Student: The target is a bacterial GNAT family N-acetyltransferase: MRYNQFNQPIGEGLEAFNLPPNPEVTVLNGQYCRLEKLSEHHIDDLYNHFSLDDDAPNWTYLSEEPVKDKDEFKQYINNQINSQDPYFMAIINQDTNEVLGEFSLLRINPNDASIEVGHIHFSNALKQTRIATDAHYLLASYVFETLGYRRYEWKCDDLNKPSMKSAKRLGFTYEGTFRQHKIYKTRNRNTAWFSMLDSEWPHIKQQYERWLSLSNFDINGQQFERLNIQ

The starting nanobody, numbered sequentially along its chain, is: EVQLVESGGGLVQPGGSLRLSCAASDYAFSHGIMGWYRQAPGKGREFVAAILKDGRTDYADSVKGRFTISRDNSKNTVYLQMNSLRAEDTAVYYCAAWRILPPYDDYWGQGTQVTVSS

Backbone model:
């Protein structure tokens, strides 16, 4: 605990801390997936996944309703391509080069060294795969190791229990729920807040790397050990 | 029909070296992962090493630093260089090809015996 000249307690000093830049990466290569800055050549694969009737539930907690018309879908993705915050990335199977989903970095705040991962739209082919976890590993690695952020956030509608479970599994710490935080789709949203800190990342990274190892999976793709952070 | 063929096994003294080769058909080589498992008598098959299409590798802790996996895409062949061999490395070594995502249509070779004894 440190004190100012008035004997009031003040936070730890950050005089030597260098503020991080905005995201600018175009490609991140992982063991099972590749992340690319969202662009026009990703549109067809995303359309083929996101326009399916069985993908409609994956839109529930997004700000948009399912877009089935291809011209409307192209405009929807083009708006994402042109955005700098959120900064959208496509998630690609390194083996097949198929685009399986997207997510973004958003609420990008270099002055506080805080940033959020969100607008997560994983196709059913991506959900619950090692590619999905590798995508999160790559993005967190970029945020903490390349950019140097201090705080990495995950937020979701508190009724989105699968998202809350994913945040906990991926090493995010629950901080609380903001009551009546937003209105979206003409309905209430209470928002659950989660974070991961730069001081936690070295340990969390080690657990990701252990889980993602080829030795953790049998020939049929079944994990021997679950991802266990802590 | 055989789609993966191992070679290079044999008898070697502790501390010695062997190089295993695995020749693959085009179809088996097209899988996202190729690698090696081994099976000692009375035990299940255990992972040894794997290599992805882009050359990235992974190893079991028990062989890290002693074994090196590599691939030659022009010959559809994967190699396992085994150095500093120990008695516990004695096993039948199987080449395998498998996928990261379903459908899992894995392929196995017939195996090659490696025996480490004085």
């Amino acid at each position: 605990m440190r004190y100012n000249q008035f004997n009031q307690p003040i936070g730890e000093g950050l005089e030597a801390f260098n503020l991080p830049p905005n995201p600018e990466v175009t490609v991140l290569n992982g063991q099972y997936c590749r992340l690319e800055k969202l662009s026009e050549h990703h549109i067809d694969d995303l359309y083929n996944h996101f326009s399916l009737d069985d993908d409609a539930p994956n839109w529930t907690y997004l700000s948009e309703e399912p877009v089935k018309d291809k011209d409307e879908f192209k405009q929807y993705i083009n708006n994402q391509i042109n955005s700098q915050d959120p900064y959208f990335m496509a998630i690609i199977n390194q083996d097949t080069n198929e685009v399986l989903g997207e997510f973004s970095l958003l609420r990008i705040n270099p002055n506080d060294a805080s940033i959020e991962v969100g607008h997560i739209h994983f196709s059913n082919a991506l959900k619950q795969t090692r590619i999905a976890t590798d995508a999160h590993y790559l993005l967190a690695s970029y945020v903490f190791e390349t950019l140097g952020y201090r705080r990495y956030e995950w937020k979701c509608d508190d009724l989105n229990k699968p998202s809350m479970k994913s945040a906990k599994r991926l090493g995010f710490t629950y901080e609380g729920t903001f009551r009546q935080h937003k209105i979206y789709k003409t309905r209430n949203r209470n928002t659950a807040w989660f974070s991961m800190l730069d001081s936690e990342w070295p340990h969390i990274k080690q657990q990701y790397e252990r889980w993602l190892s080829l030795s953790n999976f049998d020939i049929n793709g079944q994990q021997f050990e679950r991802l266990n952070i802590q | 029909e055989v789609q993966l063929v191992e070679s290079g096994g044999g008898l070697v003294q502790p501390g010695g070296s062997l190089r295993l080769s695995c020749a693959a058909s085009d179809y088996a080589f097209s899988h996202g992962i190729m690698g090696w498992y081994r099976q000692a008598p009375g035990k299940g098959r255990e992972f040894v090493a794997a290599i992805l299409k882009d050359g990235r590798t992974d190893y079991a802790d028990s062989v890290k630093g002693r074994f090196t996996i590599s691939r030659d895409n022009s010959k559809n062949t994967v190699y396992l260089q085994m150095n500093s061999l120990r008695a516990e490395d004695t096993a039948v070594y199987y080449c395998a090809a498998w996928r990261i995502l379903p459908p899992y249509d894995d392929y196995w070779g017939q195996g090659t015996q490696v025996t480490v004894s004085s």

Tutor: All structures and binding effects here are computed rather than measured, and may be mistaken.

Student: The first mutant has Y104G and D106T. Binder Y104 rests on target N220 and G221, and binder D106 on target I219. Is this an upgrade or a downgrade for binding?

Tutor: A large predicted upgrade, and it becomes the parent. G104 has no steady contact, while T106 stays on target I219, joined by binder Y37. Removing a ring and a charge may let the binder settle around that hydrophobic side chain, though neither change can be credited alone.

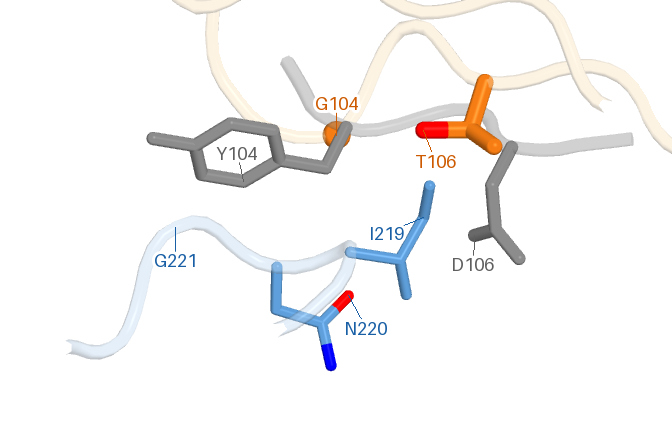
Y104G and D106T beside target I219, N220 and G221, with old side chains gray, new ones orange and target residues blue. In every panel, a dashed line is a polar contact in that particular model; the description keeps to bonds found in a majority of the models.

Student: Binder D58 hydrogen-bonds to target S215 and the backbone of L214 and S215, while binder L101 lies against target T129 and I131. Is D58T with L101Y a gain, a loss or neutral?

Tutor: A large predicted loss, with no reliable binding pose. Threonine may not reproduce aspartate's hydrogen bonds, and tyrosine may fit poorly in leucine's place.

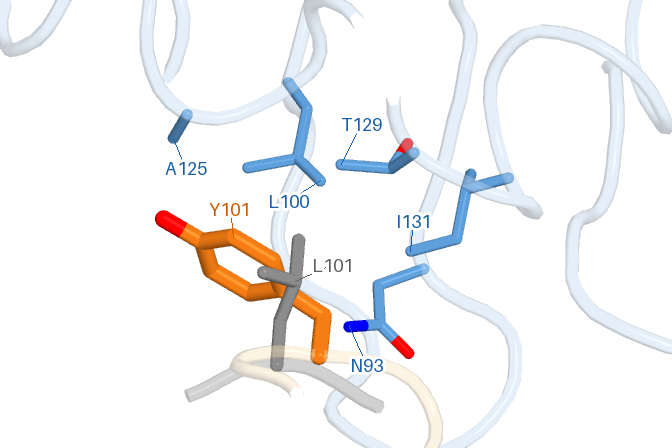
L101Y with target N93, L100, A125, T129 and I131.

Student: The backbone of binder G32 hydrogen-bonds to target D95. Binder R56 bonds to the target's N29 backbone and touches G30 and Q31. Would G32R with R56Y bind more strongly or more weakly?

Tutor: Much more weakly, as modelled. Y56 bonds to target Q31 and touches L214, but R32 only grazes target D95, and binder R99 loses its contact there. Disturbing the D95 site may outweigh what tyrosine adds.

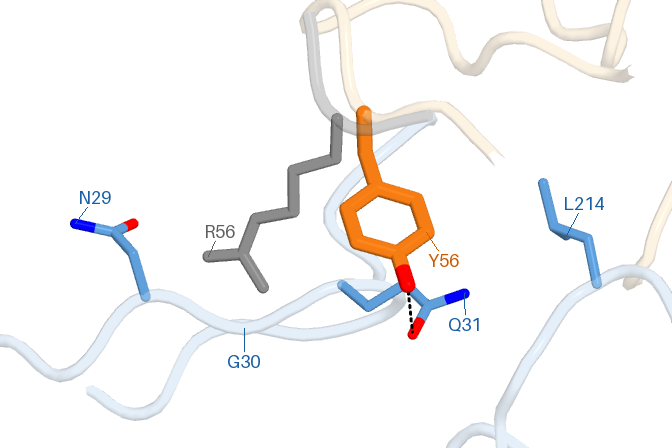
R56Y with target N29, G30, Q31 and L214.

Student: D58F with L101P again replaces the aspartate on target L214 and S215 and the leucine on target T129 and I131. Does it sacrifice binding strength?

Tutor: Yes, a great deal is expected to go, and the binder cannot be placed with confidence. Phenylalanine's side chain cannot make those hydrogen bonds, and proline may distort CDR3. Either could be responsible.

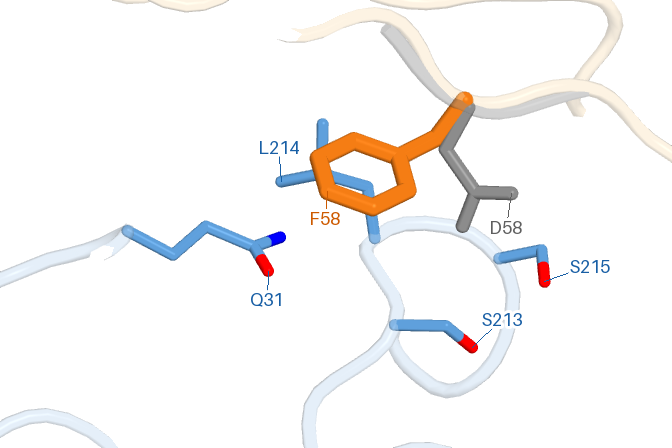
D58F laid onto the parent's pose, near target Q31, S213, L214 and S215.

Student: Binder I100 sits against target Y32, R130 and I131, next to binder L101 on target T129 and I131. Would I100V with L101I help or hurt?

Tutor: It is predicted to hurt badly. Both keep their partners, and the I101 backbone even adds a hydrogen bond to target N93, so the contacts don't explain it. Exact side-chain shape may matter here.

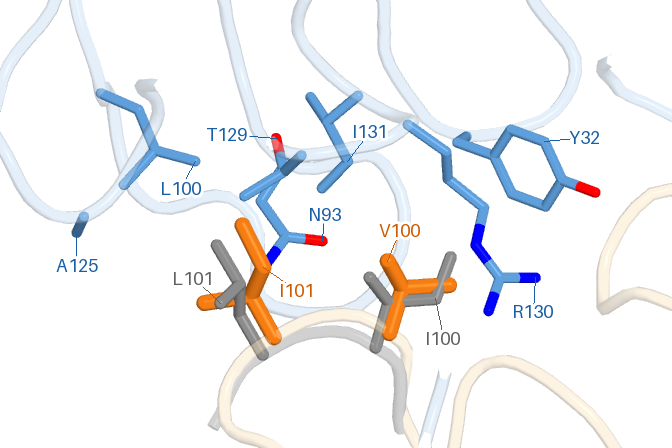
I100V and L101I among target Y32, N93, T129, R130 and I131.

Student: Binder L52, in CDR2, touches target Q31 and L214. Would L52M be worth keeping?

Tutor: No, computed binding declines sharply. Methionine keeps Q31 but loses L214. Branched leucine probably fills the space between them better than a flexible, unbranched chain.

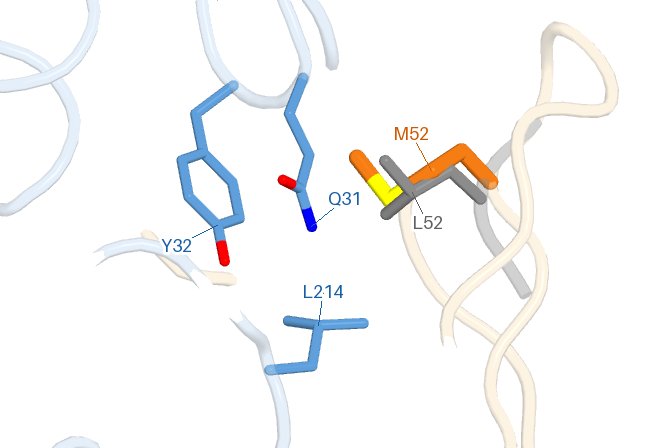
L52M with target Q31, Y32 and L214.

Student: Binder W98, in CDR3, lies against target I219. Is W98F an upgrade or a downgrade?

Tutor: A large predicted downgrade, leaving no dependable pose. Since this is a single change, it suggests that being aromatic is not enough: tryptophan's broader ring may be needed to cover I219 or support the loop.

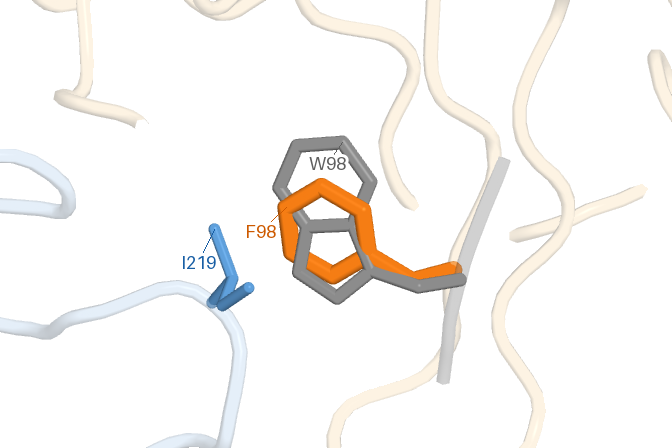
W98F beside target I219.

Student: Take W98R with I100Y, replacing the tryptophan on target I219 and the isoleucine on target Y32, R130 and I131. Gain, loss or neutral?

Tutor: A heavy loss in the prediction, with no trustworthy placement. Arginine brings charge to a hydrophobic contact, and tyrosine may crowd isoleucine's site, but their effects cannot be separated.

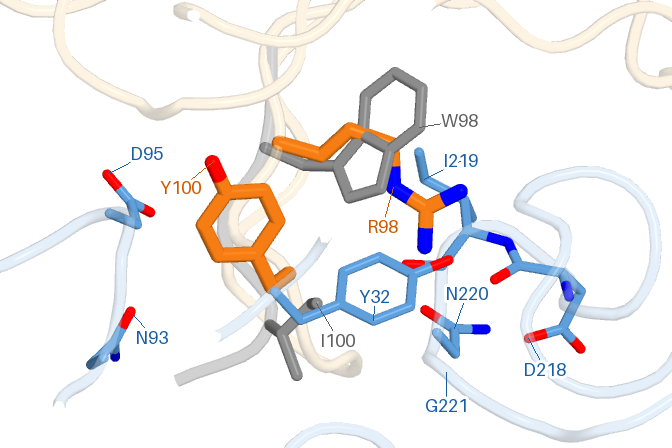
W98R and I100Y laid onto the parent's pose, near target Y32, N93, D95 and I219.

Student: Binder A50 touches target L214. With A50I, plus I100E at the target's Y32, R130 and I131 patch, is the binder stronger or weaker?

Tutor: It is expected to be far weaker, and its pose is uncertain. Isoleucine may be too large beside L214. Glutamate could in principle pair with R130, but burying its charge by Y32 and I131 would probably be costly.

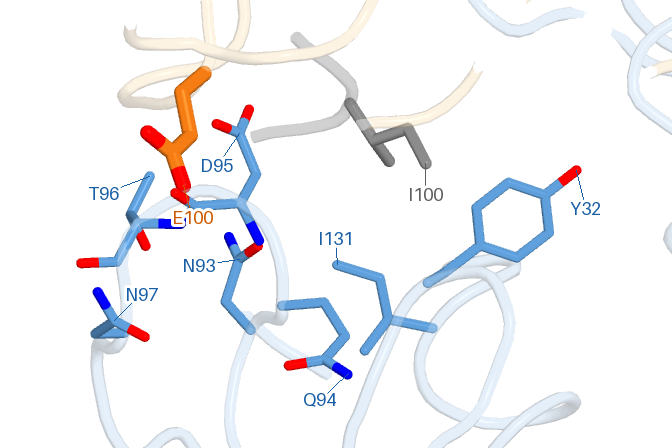
I100E laid onto the parent's pose, near target Y32, N93, D95 and I131.

Student: L52P with D58F alters the leucine on target Q31 and L214 and the aspartate bonded to target L214 and S215. Is strength sacrificed?

Tutor: Yes, predicted strength falls steeply, and no clear pose emerges. Proline may bend CDR2 while phenylalanine removes its hydrogen bonds, potentially disrupting both contacts with L214.

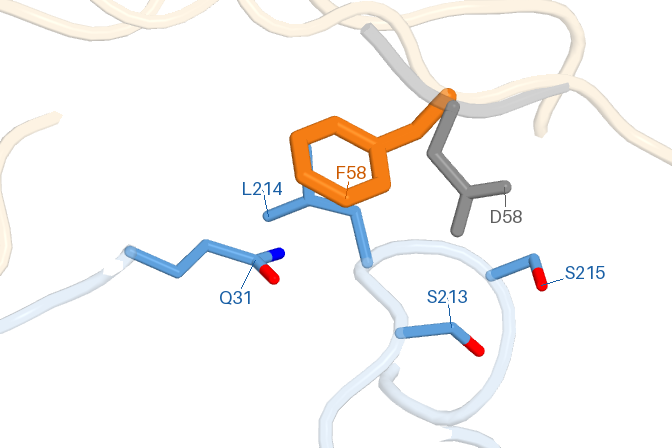
D58F superimposed on the parent's pose, with target Q31, S213, L214 and S215.

Student: Would L101Y alone, replacing the leucine on target T129 and I131, help or hurt?

Tutor: Hurt, by a wide predicted margin. Y101 keeps target T129, reaches A125 and bonds through its backbone to N93, but leaves I131. Leucine's particular fit may be what counts, since the isoleucine mutant keeps I131 and also fares poorly. L101Y could account for the earlier loss with D58T, leaving that change's own cost unknown.

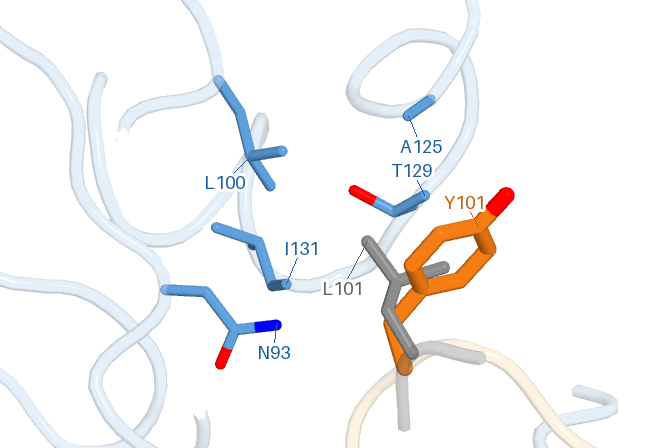
L101Y among target N93, L100, A125, T129 and I131.

Student: Binder Y59, in CDR2, only brushes target S215. Is Y59H worth keeping?

Tutor: Yes, predicted binding improves, and this mutant becomes the parent. H59 has no lasting contact with the target, so the contacts offer no explanation, and the effect may be indirect.

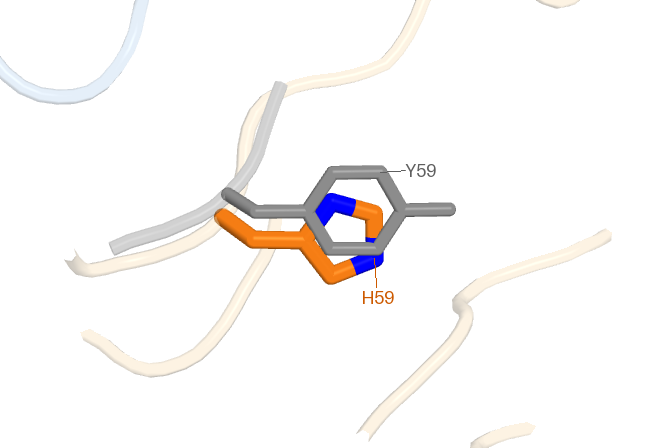
Y59H, with no target residue close enough to draw.

Student: Binder K53 forms a salt bridge with target D95 and hydrogen-bonds to its backbone. Is K53Y an upgrade or a downgrade?

Tutor: A large downgrade, as computed. Y53 instead touches and hydrogen-bonds to target Q94, and binder D58 gains a bond to target S213. These apparently cannot replace the charge pairing with D95.

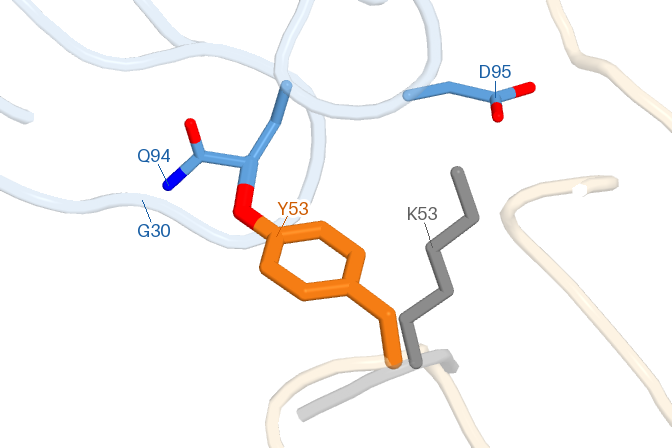
K53Y with target G30, Q94 and D95.

Student: How would you label G32R alone, at the CDR1 glycine whose backbone bonds to target D95: gain, loss or neutral?

Tutor: A large predicted loss. R32 finds no steady partner. Binder H31 picks up contacts with target D95, but binder K53 and R99 both lose their salt bridges to it. Glycine probably leaves room for that arrangement, so adding a positive charge near an acid need not help.

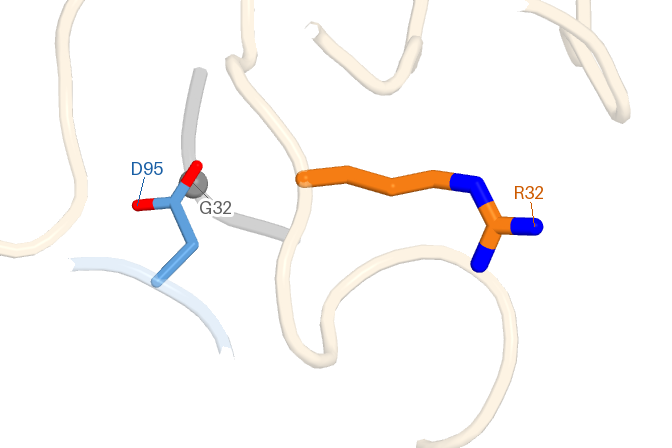
G32R beside target D95.

Student: Binder S30 lightly touches target D95, and binder T57 just reaches target L214. Would S30N with T57A make a stronger or weaker binder?

Tutor: Stronger, by the prediction, so both carry forward into the parent. Each position stays marginal, while binder L52 gains contact with target Y32. A small loop adjustment may be the reason, though which change drives it is unclear.

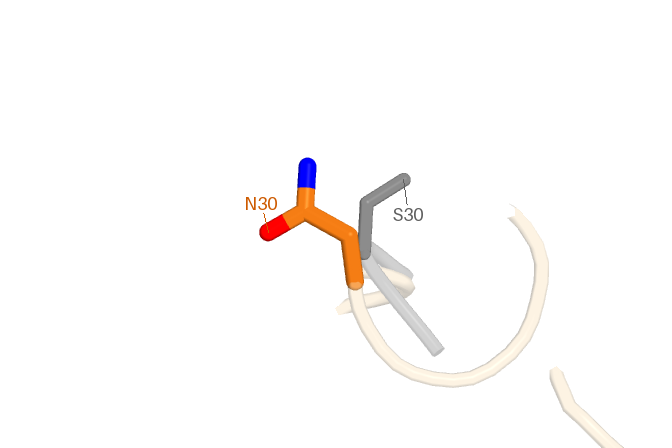
S30N, with no target residue near enough to show.

Student: Binder I33 and A50 both press against target L214. Does I33F with A50S sacrifice strength?

Tutor: Yes, modelled binding is far weaker, without a convincing pose, so the parent stays. Phenylalanine may crowd L214, and serine puts a polar group beside it. Either or both could matter.

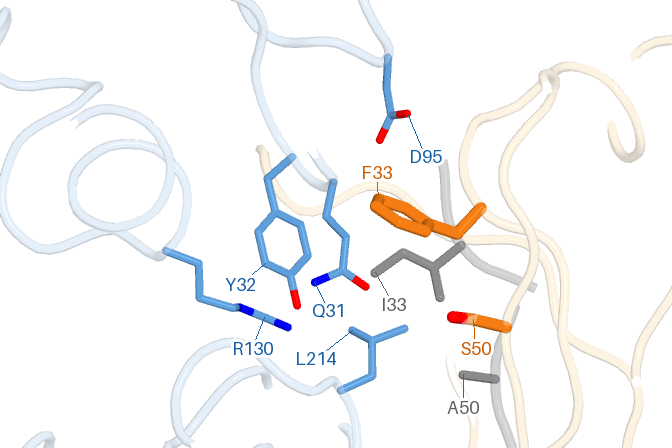
I33F and A50S with target Q31, Y32, D95, R130 and L214.

Student: Which design comes out best overall?

Tutor: The one carrying S30N, T57A, Y59H, Y104G and D106T. It has a confidently modelled interface and is predicted to bind far better than the start: EVQLVESGGGLVQPGGSLRLSCAASDYAFNHGIMGWYRQAPGKGREFVAAILKDGRADHADSVKGRFTISRDNSKNTVYLQMNSLRAEDTAVYYCAAWRILPPGDTYWGQGTQVTVSS

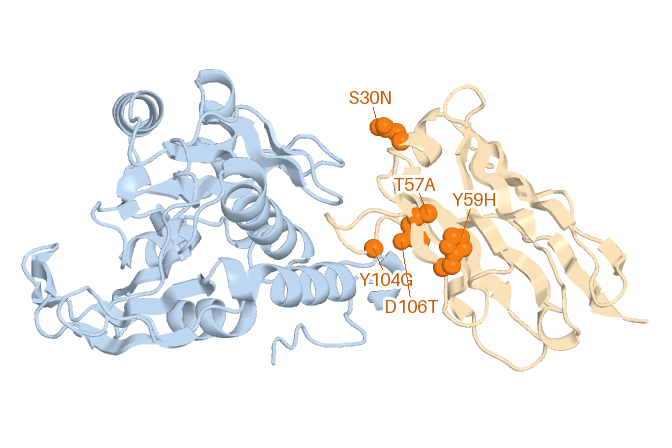
The whole final complex, with the target pale blue, the binder pale orange and side chains that differ from the start as orange spheres.

Student: What does this target want from a binder?

Tutor: The predictions favor closely fitted, mostly hydrophobic cover at three sites. Target L214 takes binder I33, a small A50 and a branched L52. Target I219 takes the broad ring of binder W98, along with Y37, W108 and an uncharged T106. The patch around target I131 takes the aliphatic I100 and L101 of the binder.

They also favor specific polar partners. Target D95 pairs with the positive K53 and R99 of the binder and the backbone of its G32. Binder D58 hydrogen-bonds to target L214 and S215, although no mutant isolates its contribution.

The single changes argue most clearly against a bulky residue at binder position 32, methionine at 52, losing the charge at 53, a smaller ring at 98 and tyrosine at 101. Even conservative swaps in this core can be costly, and the predicted gains come from designs that preserve it and alter the residues around it.